User: The target is a phage tail assembly protein from Comamonadaceae: MSVKGITITGTLKQGVEVAGVLHRDFEMRLPTLGDNIDAVDQVGGHNGVAVNAALMARQLVRLGTLEPKQITYDLLCSMHPSDYNQLDAASGELEKKRQAAIAAAPNSSASATDSSKPV
The starting minibinder has 66 residues: SAFTEAYEYYIKQLKELFREFEEKIKGLSGEDLKDAIEEFKDRLKIIVKAFIRNMRLLIEMQRAQQ

Predicted starting complex, target first:
């Protein structure tokens, strides 16, 4: 078991319209420290809303049929607040998935007290 | 400091949200008022959660530089 490839999927309530096409289905990956640094570099560190939008734009591996380069900070800023909150909730669920995967993983330092010792 | 700037911007965002809400609800009742309150709650949640996440990020970045 590992944290590699952990994603979460969902469908936006409103969706984002680009060139007449409505995009609702999303897949979001875990952020890295590099994603956070790049987000702050892009928008500055003073506006937490902007930083979070820039971060989530990097975490979205898919939004409808958009090309990855179309999933931008500006696109996320155009979202209805309820959709933005849905993505933000998804990012929280990703962190819970990461923690659960770590708790379930074999750990050599803890193997003496853990039933998963053989692994 | 980066922390002070983030806090001051957060307070500014809250003040603007409240001012906009007060203006938006003038003359509203029934379902229109309910919708305005729900949008306000959504926008408030965005600002508060983003601020907390941003403070954690700034702490992590500061410690990575040390």
């Amino acid at each position: 078991m590992s944290v590699k490839g952990i994603t979460i999927t969902g469908t936006l309530k409103q969706g984002v319209e680009v060139a007449g096409v409505l995009h609702r289905d999303f897949e979001m990956r875990l952020p890295t420290l590099g994603d956070n640094i790049d987000a702050v570099d892009q928008v500055g560190g003073h506006n937490g809303v902007a930083v979070n939008a820039a971060l989530m734009a990097r975490q979205l591996v898919r939004l409808g049929t958009l090309e990855p380069k179309q999933i931008t900070y500006d696109l996320l800023c155009s979202m209805h607040p309820s959709d933005y909150n849905q993505l933000d909730a998804a990012s929280g669920e990703l962190e819970k998935k990461r923690q659960a995967a770590i708790a379930a993983a074999p750990n050599s330092s803890a193997s003496a007290t853990d039933s998963s010792k053989p692994v | 400091s980066a922390f002070t700037e983030a806090y001051e911007y957060y307070i500014k965002q809250l003040k603007e949200l409240f001012r906009e809400f007060e203006e938006k609800i003038k003359g509203l009742s029934g379902e229109d008022l309910k919708d305005a309150i729900e949008e306000f709650k959504d926008r408030l949640k965005i600002i508060v959660k983003a601020f907390i996440r941003n403070m954690r990020l700034l702490i992590e970045m500061q410690r990575a530089q040390q």
Where do they meet?

Advisor: The binder's second helix lies across target helices bearing Val49, Pro81 and Asp88, while its first helix reaches the target's Gly45 to Asn47 loop. All structures and outcomes here are computed predictions, with no experimental testing behind them.

User: What does mutating the binder's glutamine 13 to tryptophan do?

Advisor: It is expected to hurt badly. Gln13, on the first helix, hydrogen bonds to target Asn47. Tryptophan probably cannot fit the same way, and the variant has no reliable placement on the target.

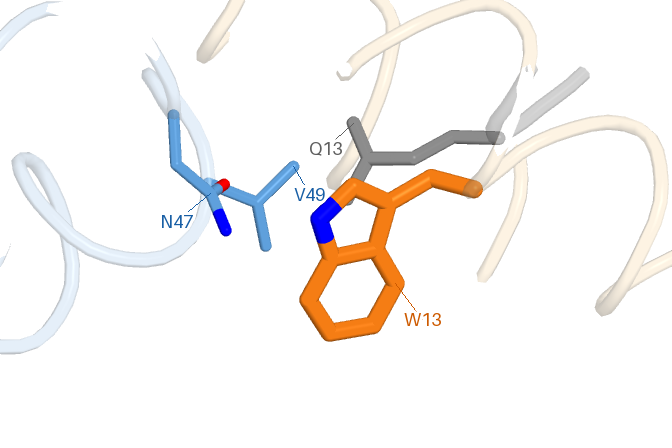
Glutamine 13 to tryptophan, with the old side chain gray, the new one orange, and target Asn47 and Val49 blue. These views use one predicted model apiece and draw its polar contacts as dashes; the text goes by what most predictions agree on, which may be fewer bonds.

User: And aspartate 42 to phenylalanine?

Advisor: Predicted binding diminishes sharply. Asp42, on the second helix, rests against target Pro81 and Ser82, and its backbone hydrogen bonds to Asn85. No convincing complex emerges with phenylalanine, perhaps because its ring crowds this patch.

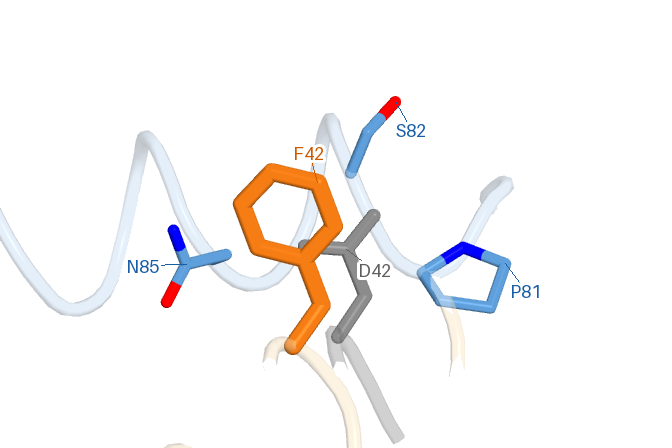
Aspartate 42 to phenylalanine, beside target Pro81, Ser82 and Asn85.

User: What about alanine 50 to threonine?

Advisor: This is expected to hurt. Ala50 faces target Gly48 and Val49, where a branched side chain may lack room. The variant's docking is uncertain.

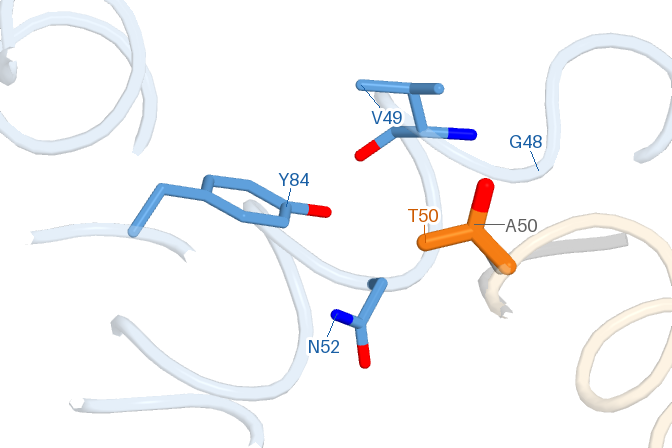
Alanine 50 to threonine, near target Gly48 and Val49.

User: Alanine 6 to leucine, together with arginine 53 to aspartate?

Advisor: The pair is predicted to diminish binding greatly. Ala6 only grazes the target loop, but Arg53 hydrogen bonds to target Asn52 and forms a salt bridge with Asp88. Charge repulsion could explain the lack of a settled complex, though neither mutation is isolated.

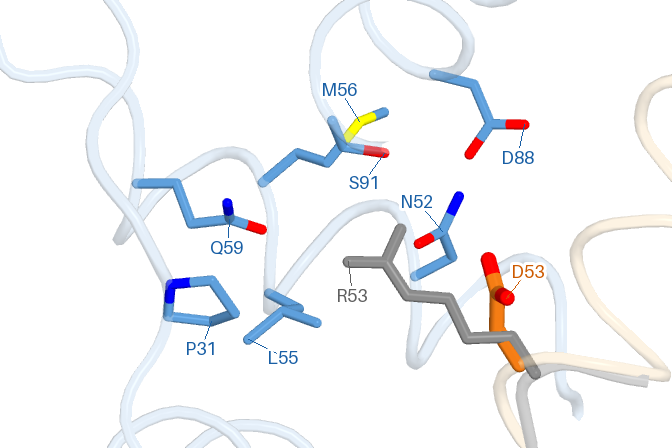
Arginine 53 to aspartate, overlaid on the baseline pose near target Asn52 and Asp88.

User: How does asparagine 54 to leucine fare?

Advisor: It is predicted to boost binding and becomes the baseline. Asn54 touches target Gly48 and hydrogen bonds to the backbone of Gly45. Leucine gives up that bond but lies against Gly45, His46 and Gly48, suggesting that broader packing is worth more here.

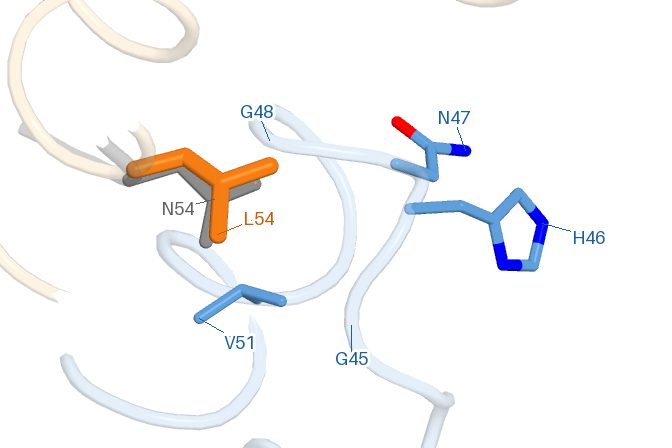
Asparagine 54 to leucine, beside target Gly45, His46 and Gly48.

User: Lysine 49 to asparagine, plus alanine 64 to leucine?

Advisor: Together they are expected to help, and both carry forward. Position 49 trades its salt bridge with target Asp88 for a hydrogen bond. Position 64, near the binder's end, makes no lasting contact before or after. The contacts leave unclear which mutation matters.

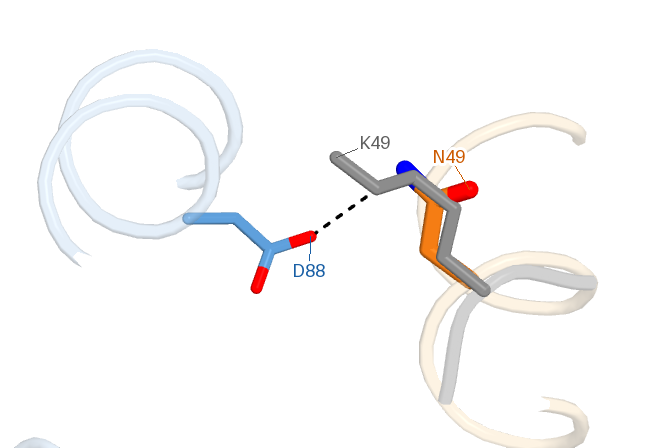
Lysine 49 to asparagine, with target Asp88.

User: What happens with leucine 57 to isoleucine?

Advisor: Predicted binding is about the same, so the baseline stays. Both side chains touch target Asn36. Elsewhere, binder Arg53 loses its salt bridge to Asp88 but gains contacts with target Leu55 and Gln59, while binder Leu54 reaches target Val51. These shifts may cancel.

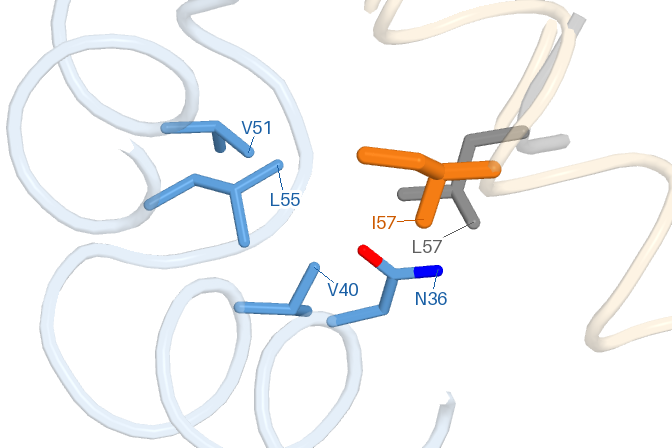
Leucine 57 to isoleucine, near target Asn36 and Val40.

User: And leucine 54 to valine?

Advisor: That is expected to hurt considerably. Valine keeps the contact with target Gly48 but loses Gly45 and His46. Being hydrophobic seems insufficient without the length to reach the loop.

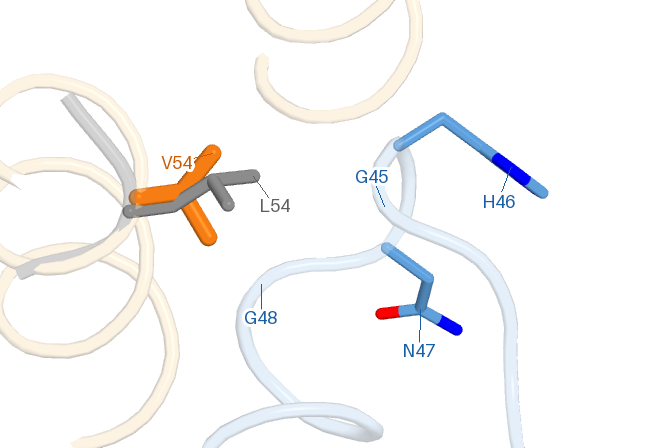
Leucine 54 to valine, with target Gly45, His46 and Gly48.

User: Asparagine 49 to aspartate, with leucine 58 to serine?

Advisor: Predicted binding diminishes steeply. A hydrogen bond to target Asp88 gives way to two neighboring negative charges, which probably repel. Ser58 also loses leucine's faint contact with target Gly45, so the blame may be shared.

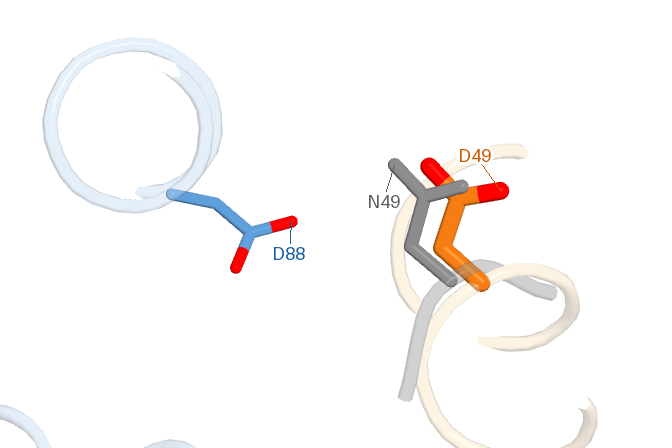
Asparagine 49 to aspartate, beside target Asp88.

User: What about arginine 53 to valine?

Advisor: It is expected to hurt severely. Arg53 now hydrogen bonds to target Asn52 and Ser91 and pairs with Asp88. Short, nonpolar valine can supply none of these bonds, which likely explains why it finds no dependable docking.

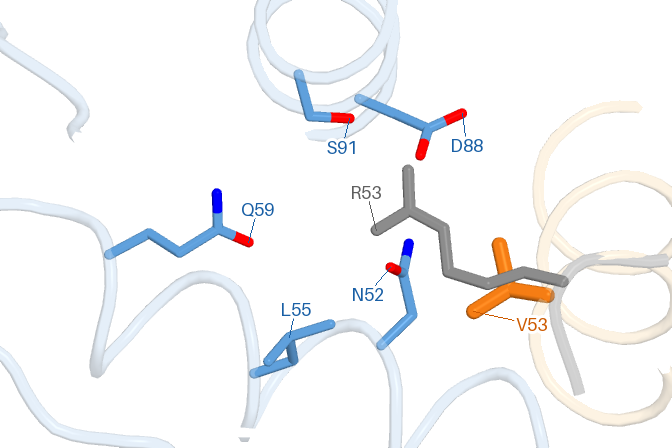
Arginine 53 to valine, near target Asn52, Asp88 and Ser91.

User: Isoleucine 46 to leucine, alongside alanine 50 to phenylalanine?

Advisor: This variant is predicted to diminish binding drastically. Ile46 nestles among target Val49, Pro81, Tyr84 and Asn85, and Ala50 sits against Gly48 and Val49. Altered branching, added bulk or both could spoil that fit, and the binder's placement becomes unreliable.

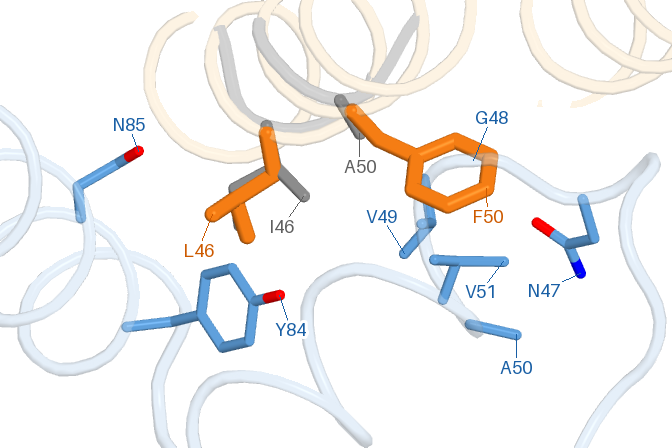
Isoleucine 46 to leucine and alanine 50 to phenylalanine, overlaid on the baseline pose near target Gly48, Val49 and Tyr84.

User: And alanine 50 to glycine?

Advisor: Glycine is expected to help, and it joins the baseline. It only brushes target Gly48 and Val49, where alanine packs, and binder Arg53 loses its hydrogen bond to target Asn52. These losses do not explain the gain, though removing the methyl group may relieve crowding.

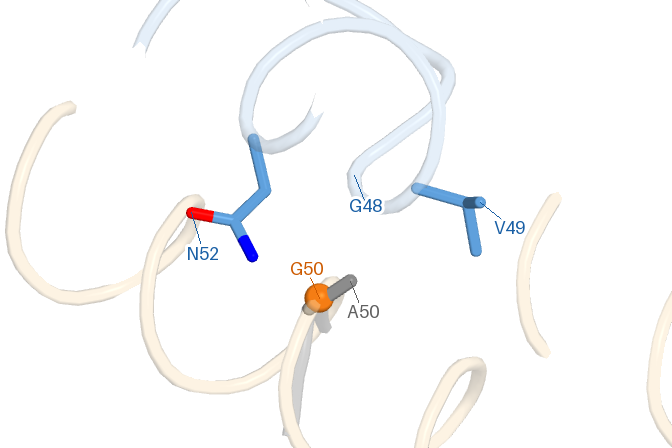
Alanine 50 to glycine, with target Gly48, Val49 and Asn52.

User: Alanine 2 to proline, plus phenylalanine 51 to tyrosine?

Advisor: Little change is predicted, and neither is kept. Position 2 stays clear of the interface, while either ring at 51 merely skims target Gly48.

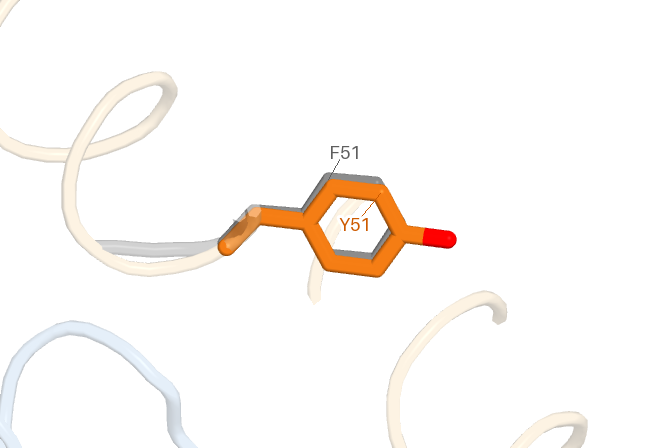
Phenylalanine 51 to tyrosine, with no target residue close enough to draw.

User: How about tyrosine 9 to valine and serine 29 to glycine?

Advisor: The expected effect is roughly neutral, leaving the baseline unchanged. Valine retains tyrosine's packing against target His46 and Asn47 without the hydrogen bond to Asn47, so that bond appears dispensable. Position 29, in the binder's loop, has no stable target contact either way.

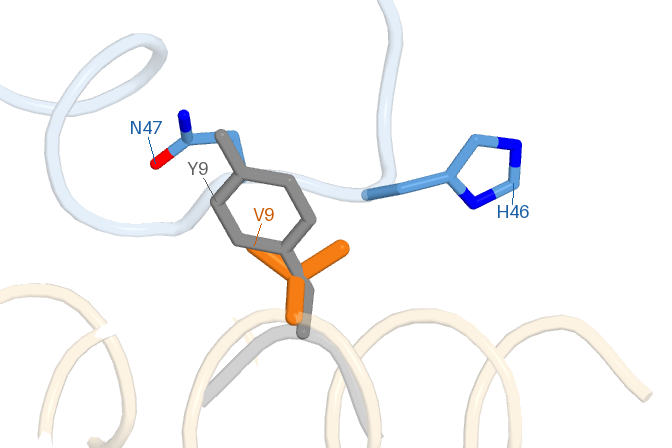
Tyrosine 9 to valine, beside target His46 and Asn47.

User: Aspartate 42 to glutamate, with leucine 57 to alanine?

Advisor: The combination is expected to hurt. Glu42 keeps aspartate's contacts and adds a hydrogen bond to target Asn85, but Ala57 no longer reaches target Asn36. The lost packing may outweigh the new bond, though the effects are not separated.

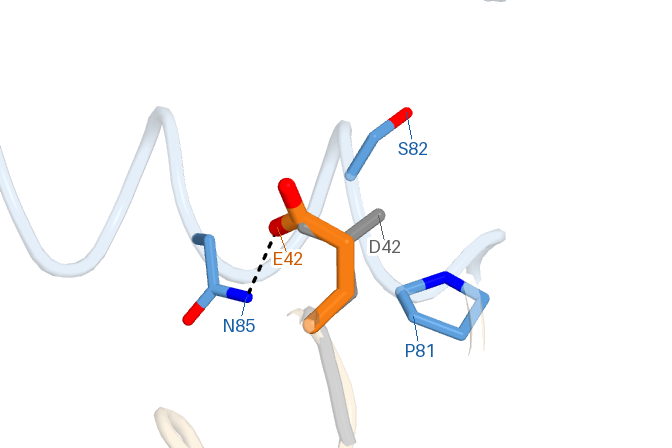
Aspartate 42 to glutamate, near target Pro81, Ser82 and Asn85.

User: What does arginine 53 to glutamine do?

Advisor: It is predicted to diminish binding greatly. In this baseline, arginine forms a salt bridge with target Asp88 and hydrogen bonds to its backbone and to Ser91. Glutamine yields no trustworthy complex, suggesting that polarity cannot replace charge and reach.

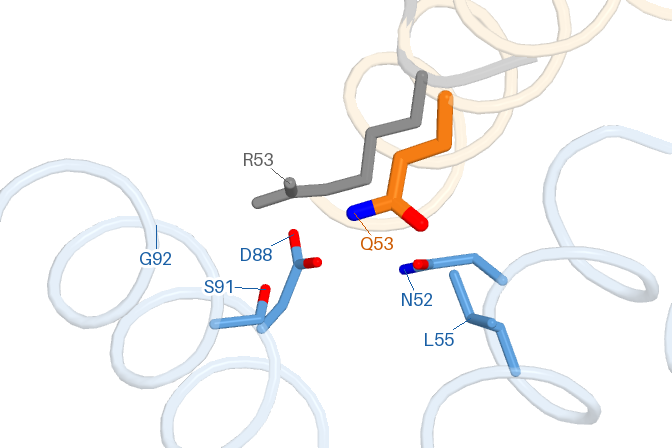
Arginine 53 to glutamine, overlaid on the baseline pose near target Asp88 and Ser91.

User: And arginine 53 to glutamine combined with leucine 64 to glutamine?

Advisor: This too is expected to hurt badly, with docking again uncertain. Besides arginine, it removes a leucine that now rests on target Leu33. The mutation at 53 is damaging alone, so the contribution of 64 is unknown.

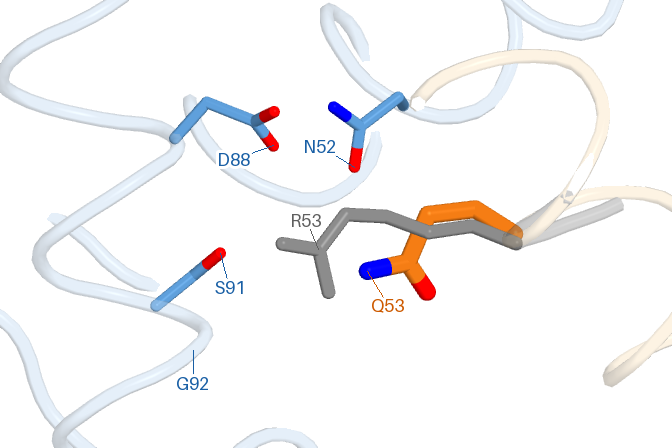
Arginine 53 to glutamine, superimposed on the baseline pose with target Asn52, Asp88 and Ser91.

User: Glutamate 5 to methionine, plus leucine 57 to arginine?

Advisor: Predicted binding is much diminished. Either residue at 5 hardly touches target His46, while Arg57 keeps the packing against target Asn36 and adds a hydrogen bond. The contacts do not account for the decline.

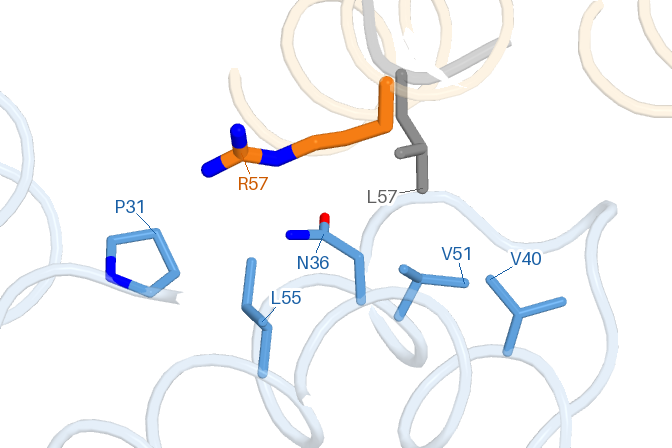
Leucine 57 to arginine, near target Asn36, Val40 and Leu55.

User: Which design comes out best?

Advisor: The best is the last baseline: SAFTEAYEYYIKQLKELFREFEEKIKGLSGEDLKDAIEEFKDRLKIIVNGFIRLMRLLIEMQRLQQ

It carries asparagine 54 to leucine, lysine 49 to asparagine, alanine 64 to leucine and alanine 50 to glycine. Together these are predicted to boost binding greatly over the start, with a confidently modelled interface.

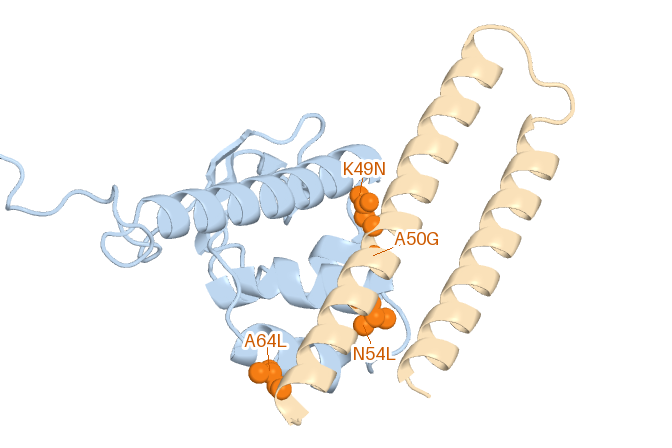
The final complex, with the target pale blue, the binder pale orange and the changed side chains as orange spheres.

User: So what does this target want from a binder?

Advisor: The predictions favor a helix that offers Arg53 to target Asp88 and Ser91, with neutral Asn49 alongside. They favor glycine at 50, opposite target Gly48 and Val49, and a hydrophobic residue with leucine's reach at 54.

Around that center, the favored design keeps Ile46 in the patch formed by target Val49, Pro81 and Tyr84, with Asp42 at its edge. Leucine or isoleucine at 57 covers target Asn36. On the first helix, Gln13 hydrogen bonds to target Asn47, while position 9 seems to tolerate a smaller packing residue.

The predictions argue against replacing Arg53, enlarging 50, shortening Leu54, or putting bulky aromatics at 13 or 42. Less certainly, because they come from paired mutations, they also disfavor a negative charge at 49 and alanine or arginine at 57.